Refining a minibinder against a Bacteroides hydrolase

The target was 1,4-dihydroxy-2-naphthoyl-CoA hydrolase from Bacteroides, possibly a single domain of it. The site comprised a strand near the amino terminus, a largely hydrophobic stretch of helix and the adjoining loops.

Target sequence: MGNLGIQYTYASSGRIEAVMPVDKRTRQPFGILHGGATLALAETVAGMGSILICEPDEIIVGMQVSGNHLSSAHEGDTVRAVGTIIHKGRSSHVWNVDVFTSTDKLISSIRVVNSVLKKK

Starting binder, 83 residues: MNKSVTFTVTADENGKVTIDGKVSPTEDDGNNTTTMRVSPNTYTITIVKRRFRDMSKAEVMAYGRRLVESIVDYLKEHSSFAQ

In silico complex, binder last:
Amino acid sequence: MGNLGIQYTYASSGRIEAVMPVDKRTRQPFGILHGGATLALAETVAGMGSILICEPDEIIVGMQVSGNHLSSAHEGDTVRAVGTIIHKGRSSHVWNVDVFTSTDKLISSIRVVNSVLKKK
Amino acid sequence: MNKSVTFTVTADENGKVTIDGKVSPTEDDGNNTTTMRVSPNTYTITIVKRRFRDMSKAEVMAYGRRLVESIVDYLKEHSSFAQ
Repeated sequence: MGNLGIQYTYASSGRIEAVMPVDKRTRQPFGILHGGATLALAETVAGMGSILICEPDEIIVGMQVSGNHLSSAHEGDTVRAVGTIIHKGRSSHVWNVDVFTSTDKLISSIRVVNSVLKKK
Repeated sequence: MNKSVTFTVTADENGKVTIDGKVSPTEDDGNNTTTMRVSPNTYTITIVKRRFRDMSKAEVMAYGRRLVESIVDYLKEHSSFAQ
């Protein structure tokens, strides 16, 4: 997961944007972006977003990732993820992460739930 | 007047990470914002918190450094930073 070519392009409390290339690391054999790679992108984006809003003595643990793959992205493209916080609770964060092609076609809409825990 | 702390996070060609911080006064009310500007080997992270008004510069620096260290750890594990 660490070297999928993910690069952050914007970050603030409650909103994160990142890009990820569609290449051999992220594609299926037929040149279409793997749905699992899209979920990994969403988890990574939501994780960064939660870290930015947490206290230094807190850690973020992923609880759930679910969503819909609505269209395809093809090898050679670079997809863009936009994460927006929906719920900022005391012990949980809920993020929506929408993923777009370079031409702004929505290909996935993903919900990520993170738990917030205190460091021991 | 409130305080902000800005960290410049830089990775060299060997992946060594440097974190340099500076506390500055700010008119920003601080509605608890953290922003990050990105370039290939440099992240600039600015933190403003309402609670910083009641903290010393040293306390703000220590608070900010701990948060930025968590961000750097995450970037190393989940992005191309410092690779």

All structures and binding outcomes here were computed, and none was measured.

In the starting model, the binder's third strand lay along the target strand, while its second helix covered the target's Met48, Leu52 and Pro56. Each step made substitutions in the baseline, the best binder so far, and was compared with it.

The first step, L75Y, sharply lowered predicted affinity. Leu75, on the binder's second helix, had nestled against the target's Tyr8 and Met48, and with tyrosine there no reliable complex emerged. The larger ring and its hydroxyl may not have fitted this hydrophobic space, and leucine stayed.

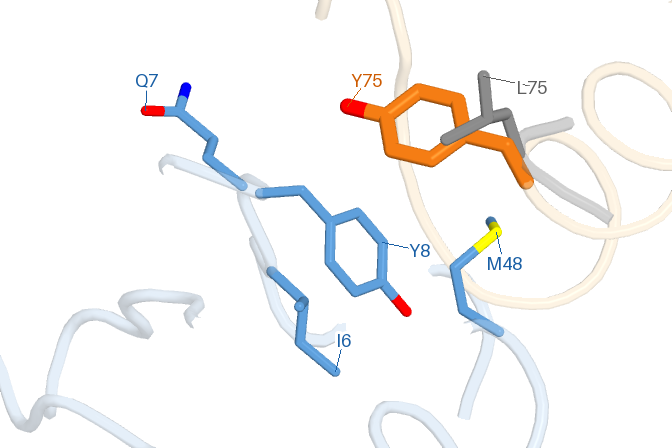
L75Y beside target Ile6, Gln7, Tyr8 and Met48, with the old side chain gray, the new one orange and target residues blue. Each close-up shows one of several predicted models, with close polar atoms joined by dashes; the text goes by what most predictions agree on, which may be fewer bonds.

Swapped into the baseline, L67F left predicted binding about the same. The binder's Leu67, on the same helix, had only grazed target Ile51, Cys54 and Pro56. Phenylalanine rested against target Leu52 and Pro56, and binder Lys49 gained a salt bridge to target Glu55. The added contact brought no clear benefit, and the substitution was not kept.

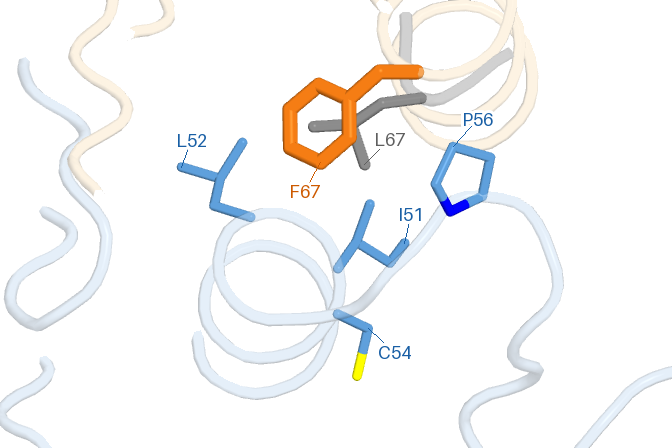
L67F near target Ile51, Leu52, Cys54 and Pro56.

Carrying M36L/K49S, the binder was severely impaired in predicted binding. Its third-strand Met36 had touched target Tyr8, Ala11 and Met48, whereas its loop residue Lys49 had no stable partner. The variant could not be placed with confidence and was dropped. Branched leucine may have fitted worse than flexible methionine, but neither substitution was tested alone.

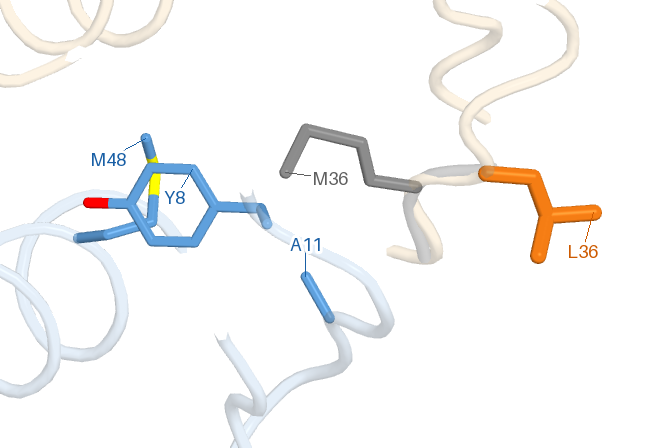
M36L laid onto the earlier pose, with target Tyr8, Ala11 and Met48.

T35V was a strongly affinity-enhancing substitution in the prediction. The binder's Thr35 had leaned on target Ser12. Valine instead contacted target Ala11 and Leu52 and took over the backbone hydrogen bond to Ala11 from binder Met36. Likewise, backbone pairing with target Ser13 passed from binder Thr34 to Thr33. Replacing a hydroxyl with a methyl apparently favored sliding the strand by one residue, bringing a nonpolar side chain against the target helix. This became the baseline.

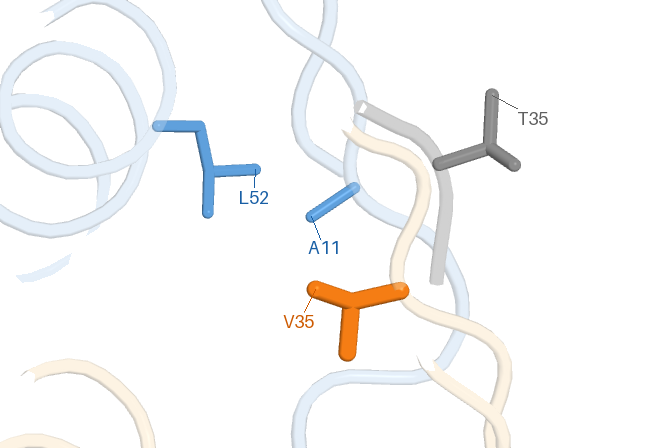
T35V with target Ala11 and Leu52, the old binder laid onto the new pose.

Judged against that baseline, the modelled hold of Y63L/I71F was far looser. On the binder's second helix, Tyr63 had hydrogen-bonded to target Glu55 and touched Pro56, while Ile71 had sat against target Met48 and Leu52. No dependable pose remained, and the pair was discarded. The lost hydroxyl, crowding by phenylalanine or both could have been responsible.

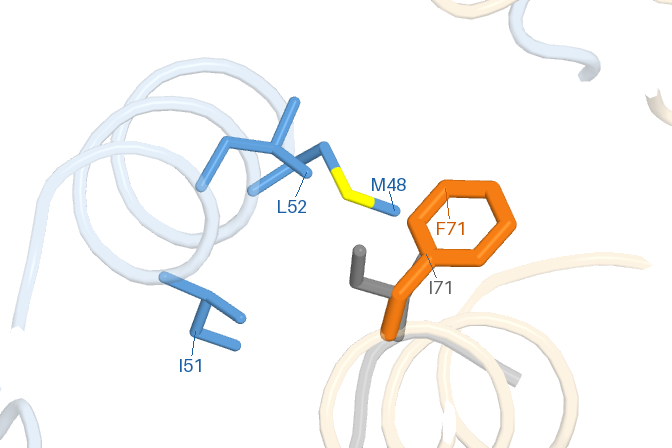
I71F beside target Met48, Ile51 and Leu52.

For V35Y/Y63Q, binding was predicted to deteriorate greatly. The pair replaced the binder's compact Val35, beside target Ala11 and Leu52, with a bulky ring, and removed the binder tyrosine that met target Glu55 and Pro56. Either change might have disrupted the fit, but the modelled complex was too uncertain to show how. Neither was retained.

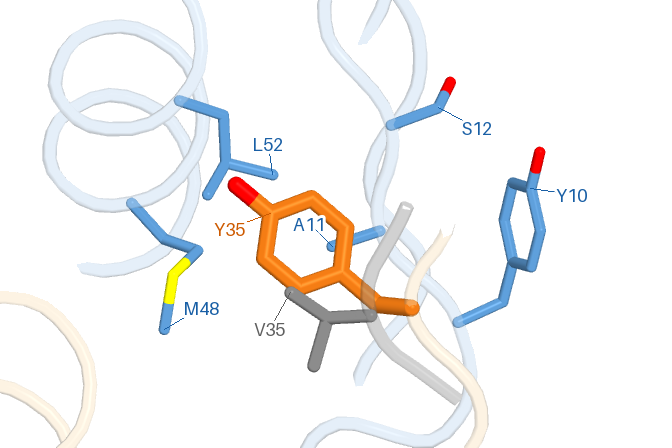
V35Y laid onto the earlier pose, with target Tyr10, Ala11, Ser12, Met48 and Leu52.

S4A kept predicted affinity essentially unchanged. Neither serine nor alanine at this position on the binder's first strand made lasting contact with the target. Elsewhere, binder His78 gained contact with target Met1, and binder Asn32 lost its hydrogen bonds to target Ser13. The baseline stood.

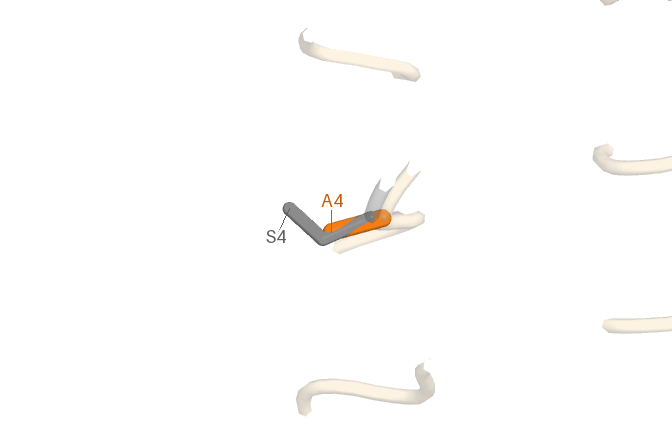
S4A, with no target residue close enough to be drawn.

Introduced into the baseline, R37L boosted predicted binding. Arginine and leucine at this third-strand position both touched target Thr9 and paired with its backbone, but leucine contacted target Gln7 in place of Tyr8. A shorter, uncharged side chain may have been easier to settle against the strand while preserving the pairing. R37L joined T35V in the baseline.

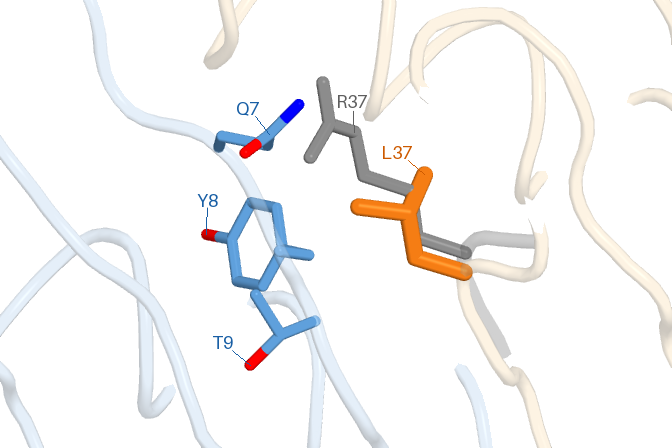
R37L alongside target Gln7, Tyr8 and Thr9.

With the reversion V35T, the binder was greatly impaired in computed binding. Threonine returned to target Ser12, giving up valine's contacts with target Ala11 and Leu52 and the backbone bond to Ala11. Binder Thr33 also lost its bonds to target Ser13. Since the two side chains are nearly the same size, polarity probably decided how the strand aligned. Valine stayed.

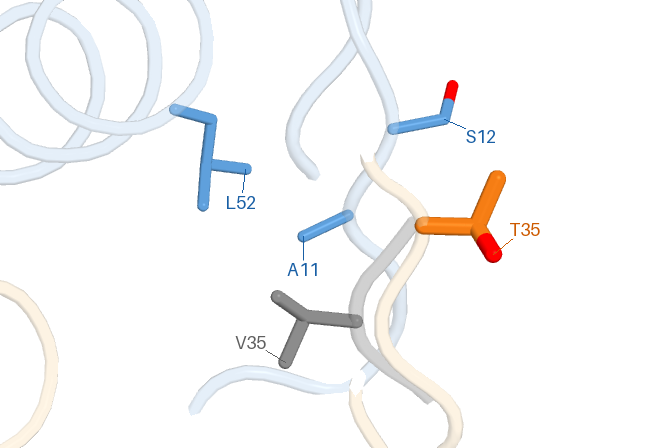
V35T near target Ala11, Ser12 and Leu52.

In the modelled complex, R66Y was roughly affinity-neutral. Both side chains reached from the binder's second helix to target Pro56, suggesting that this contact did not need a charge. Binder Tyr74 gained a hydrogen bond to the backbone of target Met48, while binder Asn32 and Thr33 lost bonds to target Ser13. Arginine was retained.

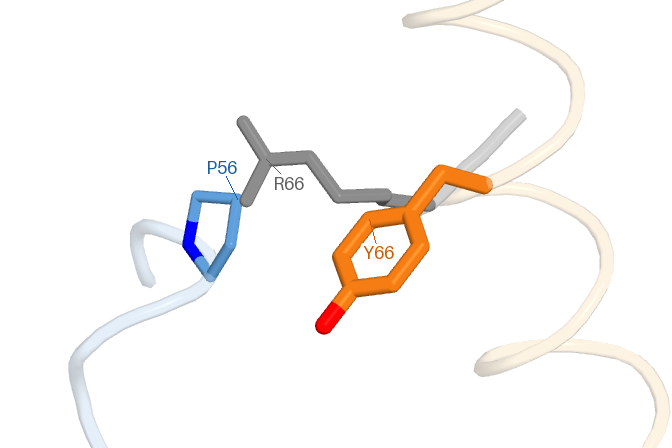
R66Y beside target Pro56.

The predicted grip of L67F/L75E was much looser than the baseline's. Binder Phe67 again met target Leu52 and Pro56, while binder Glu75 kept leucine's contact with target Met48 but lost Tyr8. Because L67F alone had been neutral on an earlier baseline, the likelier cause was a carboxylate in hydrophobic surroundings. The pair was rejected.

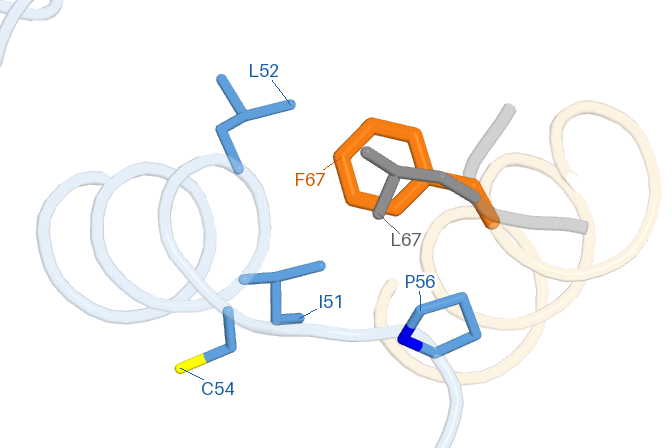
L67F, from the L67F/L75E pair, with target Ile51, Leu52, Cys54 and Pro56.

For Y43S, binding was expected to weaken drastically. Tyr43, on the binder's fourth strand, had lain against target Tyr8 and hydrogen-bonded to its backbone. Serine made no persistent contact, and the binder's third strand lost contacts with target Gln7 and Tyr10. Serine also has a hydroxyl but presumably lacked the reach and surface of the ring, so tyrosine stayed.

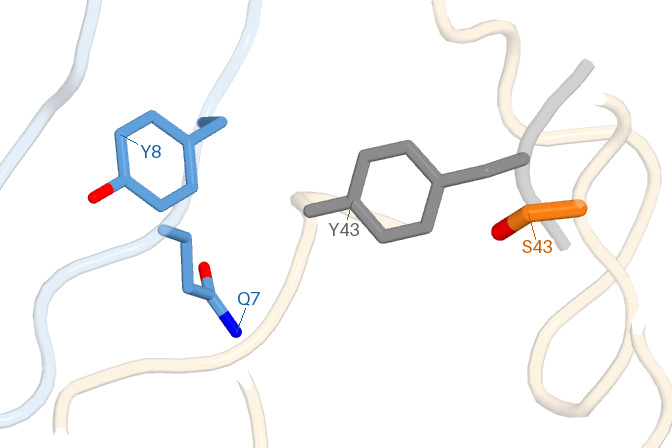
Y43S near target Gln7 and Tyr8.

L67K/S70V raised predicted affinity. Where leucine had barely reached the target, binder Lys67 hydrogen-bonded to the backbones of target Ile51, Leu52 and Cys54 and lay along Leu52 and Pro56. Binder Val70 settled against target Pro56, which serine had only brushed. Carbonyl oxygens exposed at the end of a helix suit lysine's positive tip, and proline suits a nonpolar neighbor, so either substitution could have helped. Both entered the baseline.

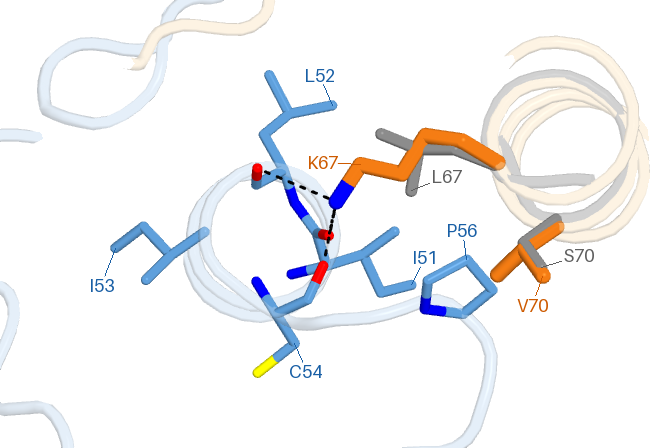
L67K/S70V with target Ile51, Leu52, Ile53, Cys54 and Pro56.

Swapped into this baseline, Y74R/S79Y badly impaired modelled binding. On the binder's second helix, Arg74 kept tyrosine's contacts with target Gly47, Met48 and Ile51 but lost both packing and a hydrogen bond at Thr44. Binder loop position 79 moved from target Tyr8 to Asn3, and nearby backbone bonds to target Gly2 and Ile6 disappeared. With both positions disturbed, the cause stayed unresolved, and neither substitution was kept.

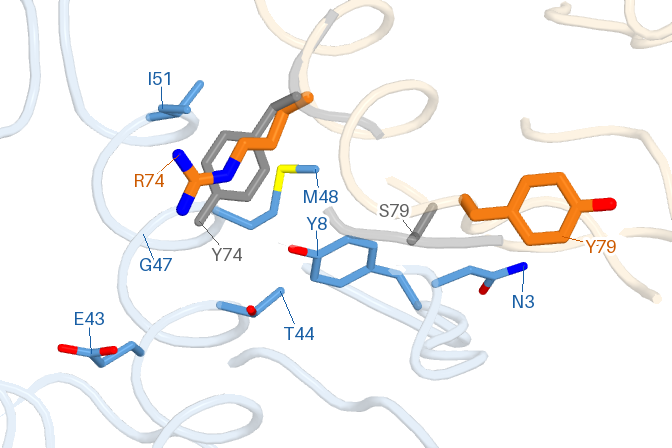
Y74R/S79Y with target residues including Asn3, Tyr8, Thr44 and Met48.

Bearing T34V/V35L, the binder was essentially unchanged in predicted binding. On its third strand, Val34 touched target Tyr10 as threonine had, and Leu35 kept both the packing and the backbone bond at target Ala11 while losing Leu52. Binder Lys67 also lost contact with target Pro56. A nonpolar residue that preserved the strand alignment may have mattered more at position 35 than the contact with target Leu52 itself. The pair was not carried forward.

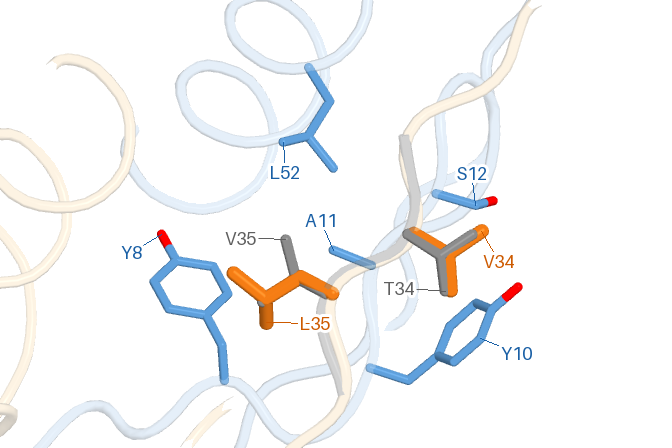
T34V/V35L with target Tyr8, Tyr10, Ala11, Ser12 and Leu52.

In the computed complex, L75T was a strongly affinity-reducing substitution. Threonine scarcely reached target Tyr8 and Met48, against which leucine had rested, and the binder's third strand lost contacts with target Gln7 and Tyr10. Together with the tyrosine and glutamate variants, this suggested a space matched to leucine in both size and hydrophobicity. The baseline was unchanged.

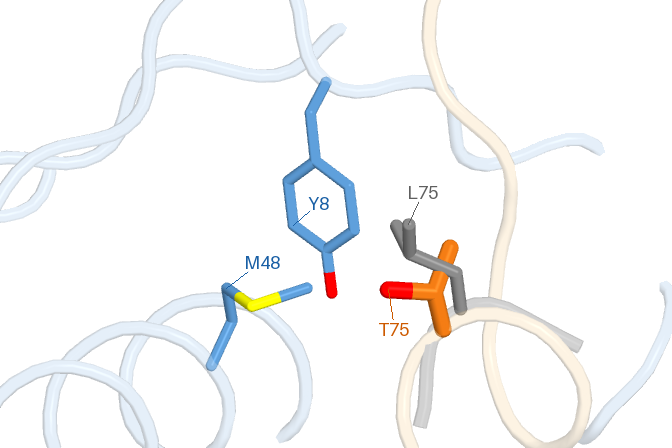
L75T beside target Tyr8 and Met48.

Compared with the baseline, L37F/Y74A had a looser predicted hold on the target. Binder Phe37 spread across target Tyr8 through Ala11 but lost the backbone bond to Thr9. Binder Ala74 touched only target Met48, giving up Thr44, Gly47 and Ile51. Poorer strand pairing and reduced coverage of the helix were both plausible causes, and the pair was set aside.

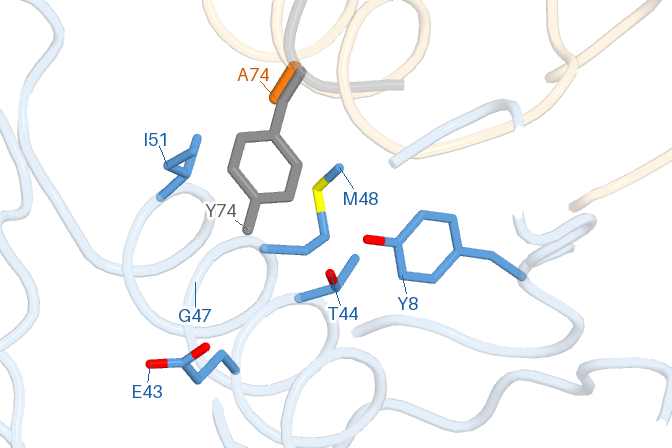
Y74A with target Tyr8, Glu43, Thr44, Gly47, Met48 and Ile51.

For K67E, binding was predicted to deteriorate. Glutamate lost lysine's hydrogen bonds to the backbones of target Ile51, Leu52 and Cys54 and only skimmed Leu52 and Pro56. A carboxylate cannot donate hydrogen bonds to carbonyls and may also have been repelled by target Glu55, which lost its salt bridge to binder Lys49. Lysine stayed.

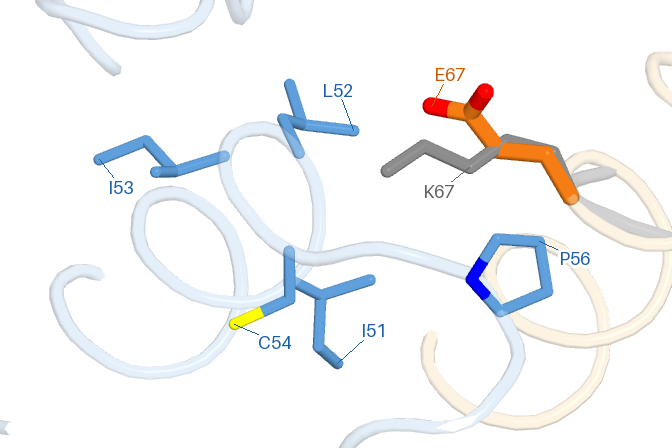
K67E near target Ile51, Leu52, Ile53, Cys54 and Pro56.

The best design carried T35V/R37L/L67K/S70V. Its interface was modelled confidently, and its predicted binding was far better than at the start.

Final sequence: MNKSVTFTVTADENGKVTIDGKVSPTEDDGNNTTVMLVSPNTYTITIVKRRFRDMSKAEVMAYGRRKVEVIVDYLKEHSSFAQ

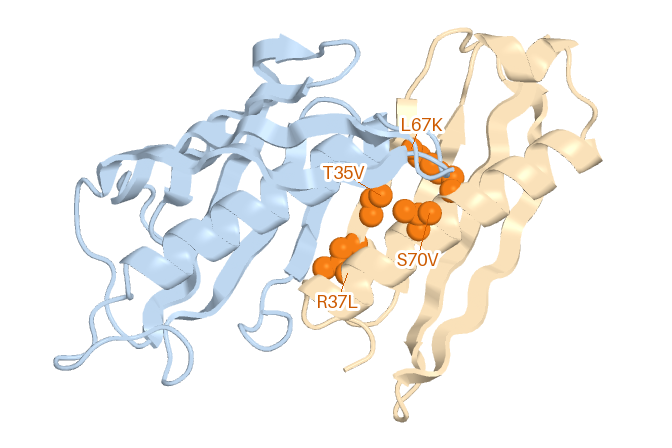
The final complex, with the target pale blue, the binder pale orange and side chains that differ from the start as orange spheres.

The predictions favored a binder that paired with the target strand and covered the neighboring helix. On the binder's strands, that meant valine or leucine at 35, leucine at 37 and tyrosine at 43. On its helix, they favored Leu75 against target Tyr8 and Met48 and Lys67 at the end of the target helix, with less direct support for Tyr63, Val70, Ile71 and Tyr74. They disfavored threonine at 35, a short side chain at 43, a negative charge at 67, and bulkier or more polar residues at 75.